The target was a DUF4286 family protein from an unclassified Dysgonomonas, possibly a single domain of it: MFIYNTTFHIDDDILDDGLVFLKKVYIPQALVSGELYEARLSFIHHQHEESGSSFSLQFRTQSVEDLNNWAQTDGFILQQKMVELFGNKMTGFNTLLEEIDFYK

The starting binder was an antibody Fv: VH: EVQLQQSGPELEKPGASVKISCMASGYTFTLYFMNWVKQSNGKSLEWIGNIDTDDGSTRYNQKFKDKATLTVDKSSSTAYMQLKSLTSEDSAVYYCARFDVDPESGTFTDYWGQGTSVTVSS VL: DIVMTQSPATLSVTPGDRVSLSCRASQSVGSGLHWYQQKSHESPRLLIKYNKRTGIPSRFSGSGSGSDFTLSINSVEPEDVGVYYCQNSYKGLYTFGSGTKLEIK

A model of the two together, with the target as the first chain:
């Protein structure tokens, strides 16, 4: 089981439009193919004052192959839309996680 | 064609409540936030707040957090704003508006309702 | 709270004039400033978001960043009569300016 995490940073002057983009454009489109599922969007709290806001968006995926197929299709389109709307004011850093164990 | 159709004019007494409706058509209601804007004396514009039409989560301008309550009915594609404890300062035209990013085009577009006049008699 | 100050309050012009409408924020809002037009008896309409036109005539342009912003109309037409509002969206909160009324002499 894999978790595809993206940490988004959104500048203060586009914060609301950036969040709307994540909730209304990115997440719905990312889920269409079924290659990614179970989306979770979280605000990242920081101890120190900094400009902008950071969010974690996580999806589950069955395999690296599914993730790669998604990245070359929906993922590419979503990245292009984000750049067209926000340029460098909204950026993402991707991390692929493999779930080792789940403890209740 | 995208349309936001608001309910008709309201005449109310001080202390009453009013609920304004905004019925959306021509697009997928749950893909967009709904915003509400107050216009006083035909000039002053104030953002009241917005609501995520899918999960009902809201954000309010601090000035209006104890005055306005935003809700939605997904089955009828209708957003509502309730104003409570009306005073003469609440007499205004109220707009619903969709002015967030358009997920289909990936561009910024806006659509506004026709406005609802609220008059609070003394 | 961010206060948006527009000047002038009223601008009387002749068709064909180049005009500039000023909007000043009480603190920096980066590039998070937008312009709306409201004609008499109509709802507001978005003209400029983040200094980008929204499918409106090319005679309109937005400029500025930080705390000082300008809406420019390079050749005013009679149909441009109305009130122009700036709005900031800094940190996801929206504040409108007091408006500039554009009228024809």
């Amino acid at each position: 089981m894999f978790i595809y995490n993206t940490t988004f940073h959104i500048d203060d002057d586009i914060l609301d439009d950036g969040l709307v983009f994540l909730k209304k454009v990115y997440i719905p489109q990312a889920l269409v193919s079924g290659e990614l599922y179970e989306a979770r969007l979280s605000f990242i709290h920081h101890q120190h004052e900094e400009s902008g806001s950071s969010f974690s968006l996580q999806f589950r995926t069955q395999s690296v192959e599914d993730l790669n197929n998604w990245a070359q299709t929906d993922g590419f389109i979503l990245q292009q839309k984000m750049v067209e709307l926000f340029g460098n004011k909204m950026t993402g850093f991707n991390t692929l996680l493999e779930e080792i164990d789940f403890y209740k | 064609e995208v349309q936001l159709q608001q309910s008709g004019p309201e005449l109310e007494k001080p202390g009453a409540s009013v609920k304004i409706s905004c019925m959306a058509s021509g697009y997928t209601f749950t893909l967009y936030f709904m915003n509400w804007v107050k216009q006083s004396n035909g000039k002053s514009l104030e953002w009241i707040g917005n609501i995520d039409t899918d999960d009902g989560s809201t954000r309010y301008n601090q000035k209006f957090k104890d005055k306005a309550t935003l809700t939605v009915d997904k089955s009828s594609s209708t957003a509502y704003m309730q104003l409570k404890s009306l005073t003469s300062e609440d007499s205004a035209v109220y707009y619903c508006a969709r002015f967030d990013v358009d997920p289909e085009s990936g561009t910024f577009t806006d659509y506004w309702g026709q406005g609802t006049s609220v008059t609070v008699s003394s | 709270d961010i206060v948006m100050t527009q000047s002038p309050a009223t601008l009387s012009v002749t068709p064909g004039d180049r005009v500039s409408l000023s909007c000043r924020a009480s603190q920096s809002v980066g590039s998070g400033l937008h312009w709306y037009q409201q004609k008499s008896h109509e709802s507001p309409r978005l003209l400029i978001k983040y200094n980008k036109r929204t499918g409106i005539p090319s005679r309109f342009s937005g400029s500025g960043s930080g705390s000082d912003f300008t809406l420019s109309i390079n050749s005013v037409e009679p149909e441009d009569v109305g009130v122009y509002y700036c709005q900031n969206s800094y940190k996801g909160l929206y504040t409108f300016g007091s408006g500039t009324k554009l009228e024809i002499k």

Binder residues are marked VH or VL, and all others belong to the target. Numbering runs sequentially along each chain, without an antibody scheme. All structures and binding outcomes here were predicted by computer, not measured.

The site was largely helical. An acidic stretch of Asp12, Asp13, Asp16 and Asp17 mainly faced VL, while Lys23 and Lys24 faced CDR-H1 and CDR-H2. CDR-H3 lay over a hydrophobic patch formed by Val20, Phe21, Val25 and Leu85.

The first step was VH Leu31Lys in CDR-H1, where the leucine only grazed Lys24. The variant was predicted to bind better and became the best design so far. The lysine made just as little contact, so contacts did not explain the gain. Added positive charge may have suited a target that is acidic overall.

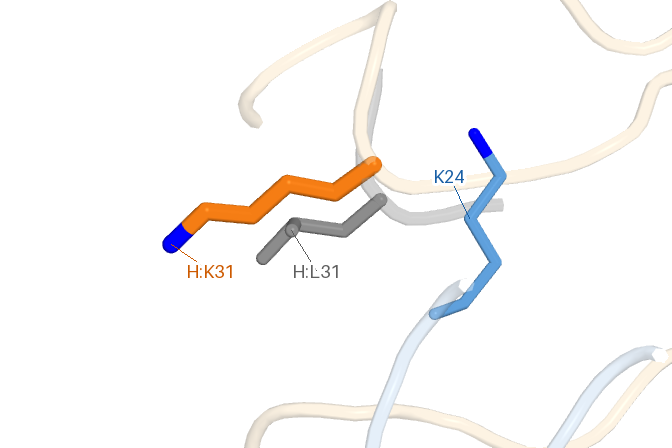
VH Leu31Lys beside Lys24, with the old side chain gray, the new one orange and the target residue blue. Only one of the repeated predictions is pictured each time, with dashes for its possible hydrogen bonds; only those that persist from model to model count as bonds in the text.

Next, VL Tyr50Ala removed a CDR-L2 tyrosine that lay against Ile14 and Asp17 and hydrogen-bonded to the latter. Predicted affinity fell sharply, and the tyrosine stayed. The variant could not be placed reliably on the target. A methyl group probably could replace neither the ring's packing nor the hydroxyl's hydrogen bond.

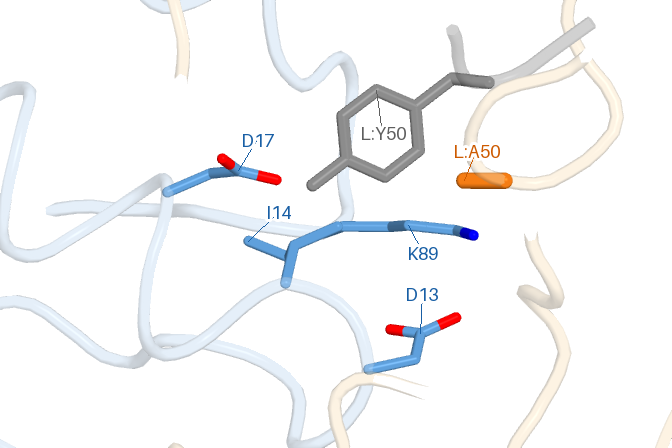
VL Tyr50Ala with Asp13, Ile14, Asp17 and Lys89.

VH Gly106Pro replaced a CDR-H3 glycine that just brushed Leu85. The substitution was predicted to be tolerated, without benefit, and was not kept. The proline rested against Glu84, and VH Ser57 gained a hydrogen bond to Lys23, while VH Val101 traded Val20 and Phe21 for Asp17. These gains and losses may have cancelled.

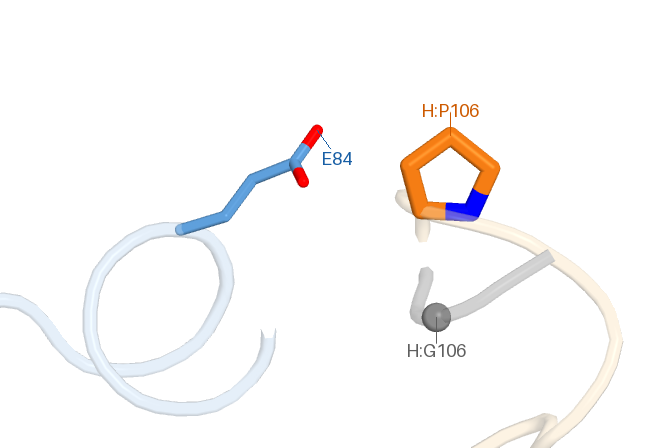
VH Gly106Pro near Glu84, with the earlier binder laid onto the new pose.

In CDR-L1, VL Gly30Leu added a side chain where glycine had scarcely reached Asp13. The prediction was about level, so glycine remained. The leucine packed against Asp13, and VH Phe33 and VH Ser57 gained contacts with Lys23. Laying a hydrocarbon against a charged residue probably offered little.

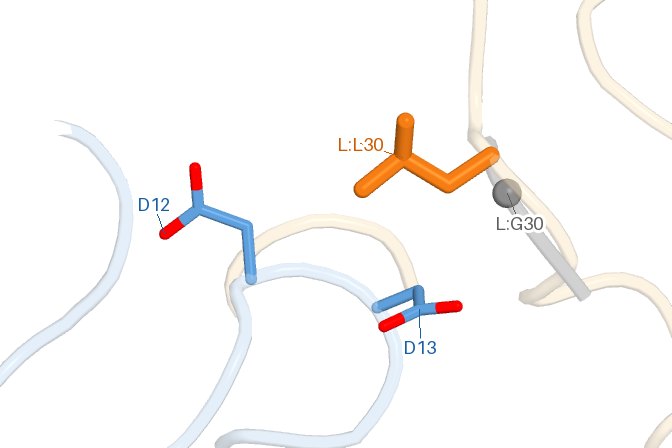
VL Gly30Leu beside Asp12 and Asp13.

The following step combined VH Val101Ile in CDR-H3 with VL Gly32Ala in CDR-L1. The valine had packed against Val20 and Phe21, while the glycine had hardly met Asp13. The pair came out ahead in the prediction, and both substitutions were carried forward. The isoleucine contacted Asp17, Phe21 and Leu85, and the alanine sat against Asp13. VH Pro103 gained a backbone hydrogen bond to Lys81, and VH Asp100 left Val20. Slightly larger side chains may have filled spare room, though neither could be credited alone.

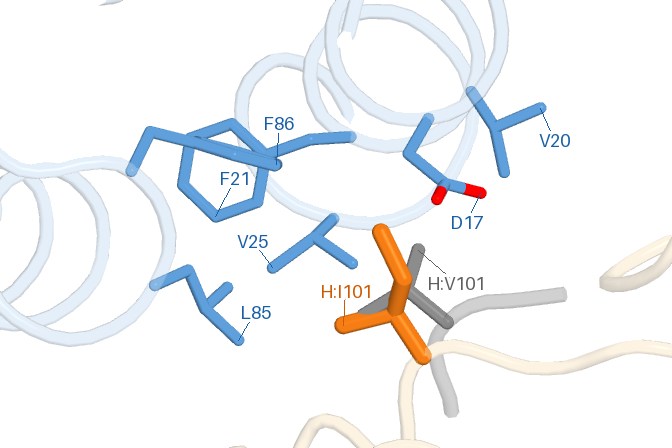
VH Val101Ile among Asp17, Val20, Phe21, Val25, Leu85 and Phe86.

VL Tyr94Ile changed a CDR-L3 residue that both packed against Asp16 and hydrogen-bonded to it. This design was predicted to bind worse than the best design so far and was dropped. The isoleucine made only marginal contact with Asp16, presumably because it lacked the tyrosine's reach and hydroxyl.

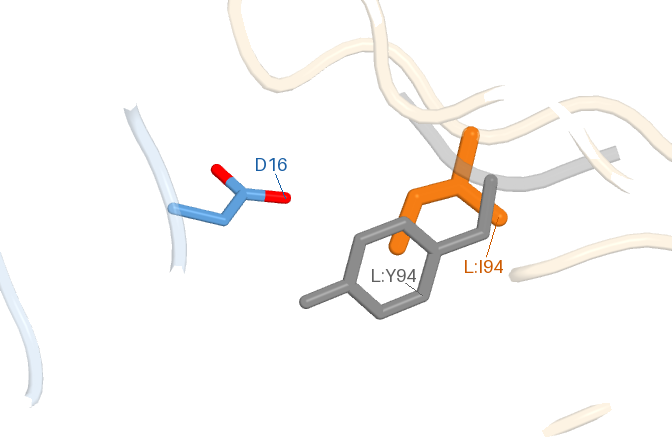
VL Tyr94Ile next to Asp16.

VH Lys31Asp reversed the charge of the CDR-H1 residue that skimmed Lys24. It was predicted to be severely damaging, and the lysine was retained. The aspartate also stayed at the fringe, while VH Ile101 lost Asp17 and VH Pro103 lost its bond to Lys81. Attraction to Lys24 should have favored aspartate, yet the predicted order was lysine, leucine, then aspartate. That order pointed instead toward a longer-range effect of the target's net negative charge.

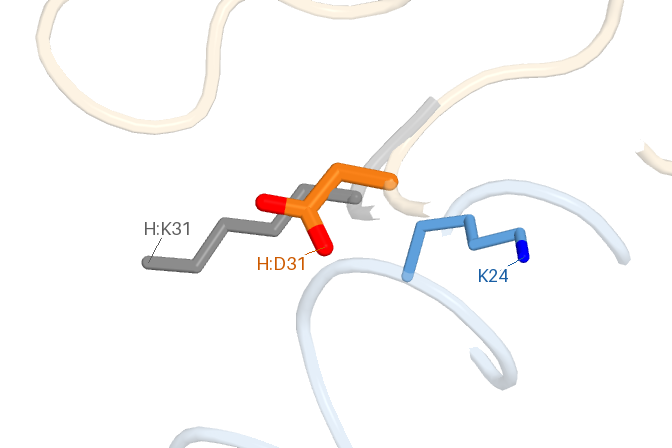
VH Lys31Asp near Lys24.

VL Lys49Tyr altered a framework residue that formed a salt bridge with Asp17. The variant came out far behind in the prediction and was discarded. No dependable binding pose emerged. The likely cause was loss of the charge pair, although the ring's bulk could also have interfered.

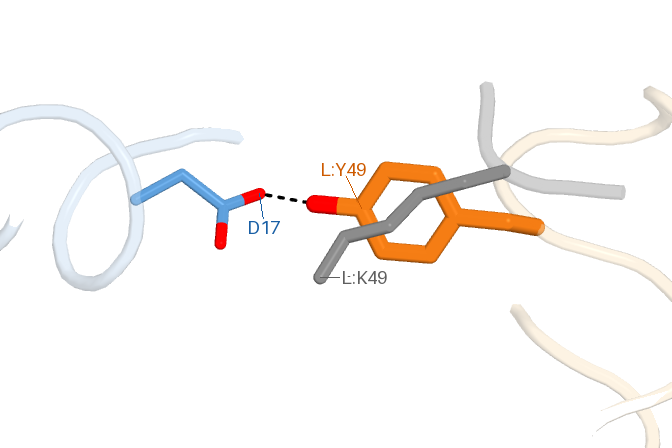
VL Lys49Tyr with Asp17.

In CDR-H2, VH Asp52Glu lengthened a side chain that formed salt bridges with Lys23 and Lys24. Predicted affinity fell steeply, so the aspartate was kept. Glutamate paired only with Lys23, and VH Asp55 lost its own bridge to that lysine. CDR-H3 also gave up contacts with Asp17 and Val25. Since the charge was unchanged, the extra methylene had probably pushed the carboxylate out of a closely fitted network.

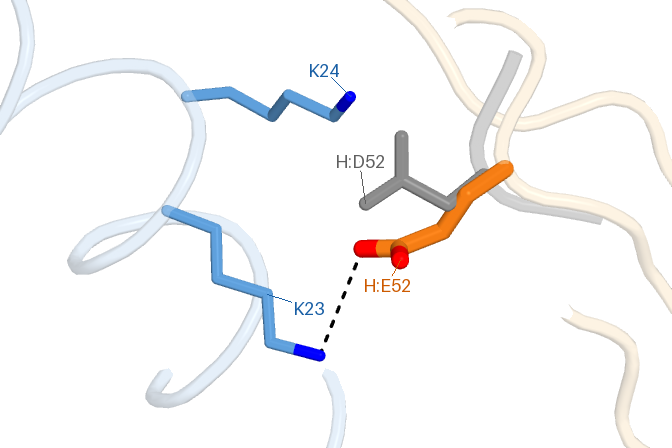
VH Asp52Glu facing Lys23 and Lys24.

VL Lys91Ile replaced a CDR-L3 lysine that lay against Asp12 and shared a backbone-to-backbone hydrogen bond with it. The variant was predicted to bind much worse and was set aside. Isoleucine preserved both contacts, but VH Pro103 lost its bond to Lys81 and VL Tyr50 no longer packed against Asp17. Removing positive charge beside the acidic stretch may have been costly even without a salt bridge to break.

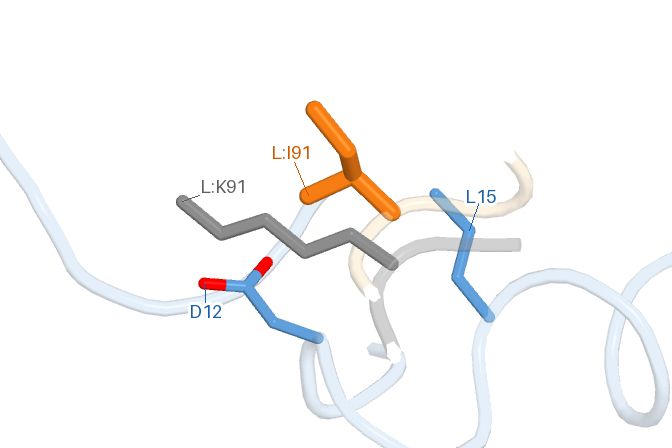
VL Lys91Ile with Asp12 and Leu15.

VH Gly106Asn returned to the CDR-H3 glycine at the edge of Leu85. The substitution was predicted to be advantageous and joined the best design so far. Asparagine hydrogen-bonded to Glu84 and the backbone of Lys81, and packed against Lys81 and Leu85. VH Phe108 reached Phe86, while VH Ile101 lost Asp17 and VL Ser31 lost a hydrogen bond to Lys89. The amide probably helped by donating side-chain hydrogen bonds, which neither glycine nor proline could do.

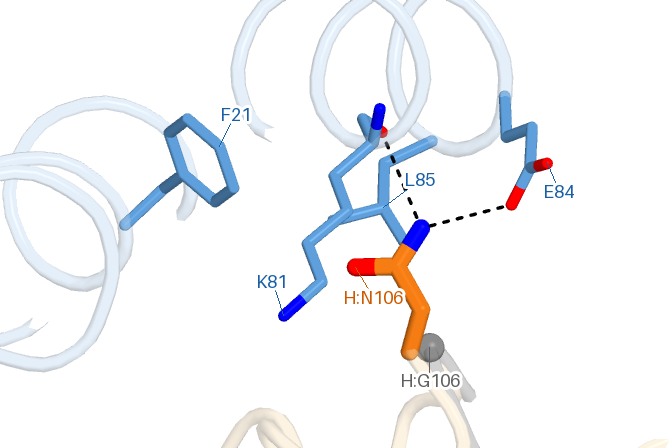
VH Gly106Asn among Phe21, Lys81, Glu84 and Leu85.

Another step paired VH Arg59Glu in CDR-H2 with VL Tyr50Trp. The arginine had formed a salt bridge with Asp16, and the tyrosine had covered Ile14 and Asp17, hydrogen-bonding to the latter. Together the substitutions were predicted to be very damaging, and neither was adopted. The glutamate found no lasting partner, and the tryptophan contacted Ile14, Asp17 and Phe86 without the hydrogen bond. Repulsion from Asp16 and the missing hydroxyl were both plausible causes, which this step could not separate.

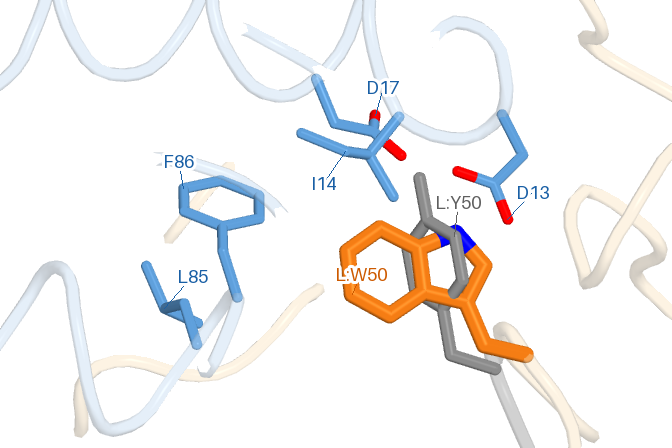
VL Tyr50Trp with Asp13, Ile14, Asp17, Leu85 and Phe86.

VH Asp52Asn and VL Tyr94Phe were then made together, at the aspartate bridging Lys23 and Lys24 and the tyrosine bonded to Asp16. Predicted affinity fell a long way, and both were rejected. The binder's placement was too uncertain to assign contacts. Each substitution roughly preserved shape while removing a charge or a hydroxyl, suggesting that polar chemistry mattered at one or both positions.

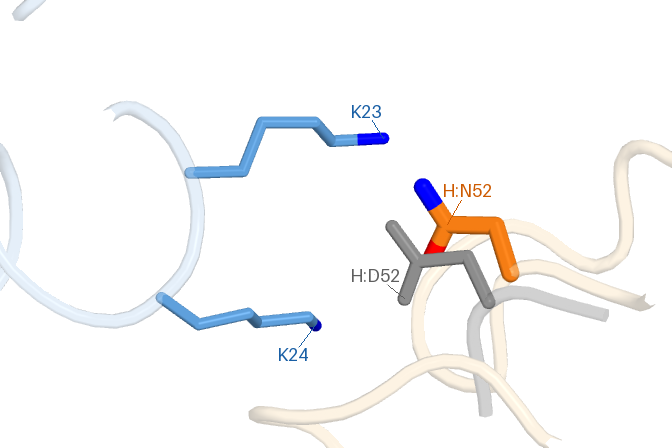
VH Asp52Asn near Lys23 and Lys24, with the variant laid onto the earlier design's pose.

VH Phe33Tyr added a hydroxyl to a CDR-H1 ring resting on Val20, Lys23 and Lys24. Predicted affinity hardly moved, and phenylalanine stayed. Tyrosine kept Val20 and Lys24, CDR-H3 exchanged several contacts, and VL Ser31 regained Lys89. Either aromatic ring appeared able to cover this surface.

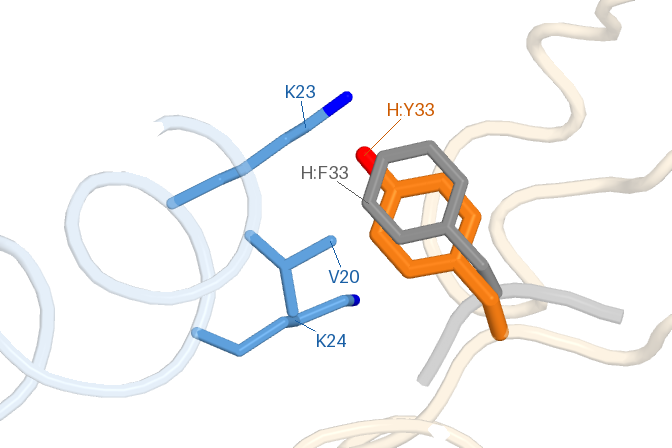
VH Phe33Tyr with Val20, Lys23 and Lys24.

VL Ser31Ile changed a CDR-L1 serine that hydrogen-bonded to Asp13 through both backbone and side chain. It came out about even in the prediction and was not taken forward. Isoleucine retained the backbone bond and packed against Asp13, Ile14 and Lys89, which may have compensated for the lost hydroxyl.

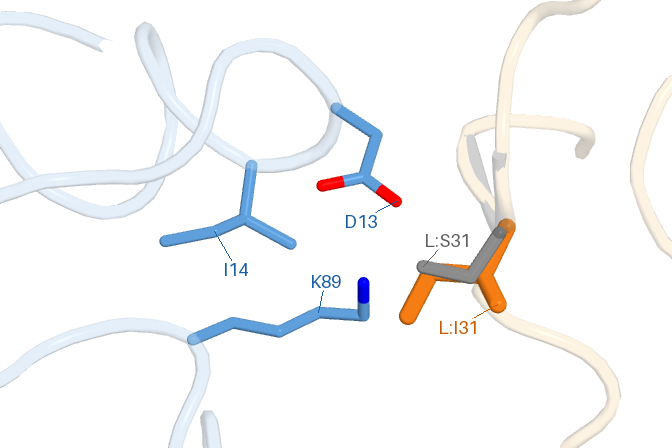
VL Ser31Ile beside Asp13, Ile14 and Lys89.

VH Pro103Tyr in CDR-H3 was tried alongside VL Gly30Leu. The proline's backbone had bonded to Lys81, and the glycine had only grazed Asp13. The combination was predicted to bind worse and was dropped. The tyrosine scarcely met Val25 and Lys81, while the leucine again lay against Asp13. VH Ile101 lost Val25, and VL Lys52 lost a hydrogen bond to the backbone of Glu84. Because the leucine alone had been neutral, albeit in an earlier design, the likelier cause was losing a proline that shaped the loop.

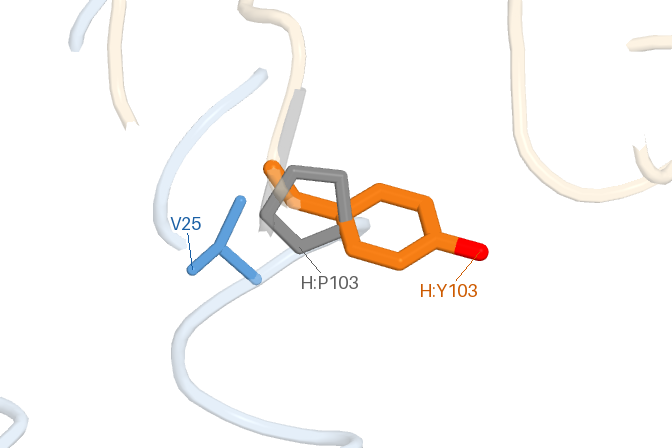
VH Pro103Tyr near Val25.

The best design overall carried VH Leu31Lys, VH Val101Ile, VH Gly106Asn and VL Gly32Ala, and was predicted to bind far better than the start, with a confidently modelled interface: VH: EVQLQQSGPELEKPGASVKISCMASGYTFTKYFMNWVKQSNGKSLEWIGNIDTDDGSTRYNQKFKDKATLTVDKSSSTAYMQLKSLTSEDSAVYYCARFDIDPESNTFTDYWGQGTSVTVSS VL: DIVMTQSPATLSVTPGDRVSLSCRASQSVGSALHWYQQKSHESPRLLIKYNKRTGIPSRFSGSGSGSDFTLSINSVEPEDVGVYYCQNSYKGLYTFGSGTKLEIK

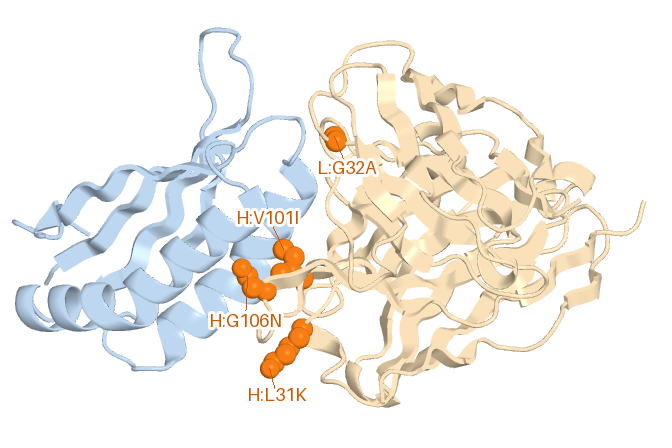
The whole final complex, with the target pale blue, the binder pale orange and the side chains that differ from the start as orange spheres.

Along the target's acidic stretch, the predictions favored positive charges and hydrogen-bond donors: VL Lys49 and VL Tyr50 at Asp17, VL Tyr94 at Asp16, and VL Lys91 beside Asp12. VH Arg59 also paired with Asp16, though it was never changed alone. Opposite Lys23 and Lys24, they favored the short carboxylate of VH Asp52, with an aromatic ring at VH position 33. Lysine was preferred at VH position 31 despite its minimal contact.

Over the hydrophobic patch, the favored design placed VH Ile101 and VH Phe108, kept VH Pro103, and used the amide of VH Asn106 to reach Lys81 and Glu84. The isoleucine's benefit was seen only together with the small VL Ala32. VL positions 30 and 31 accepted larger hydrophobic residues without gain. The predictions argued against removing or reversing the binder's positive charges, lengthening VH Asp52, or replacing VL Tyr50 or VL Tyr94 with aliphatic side chains.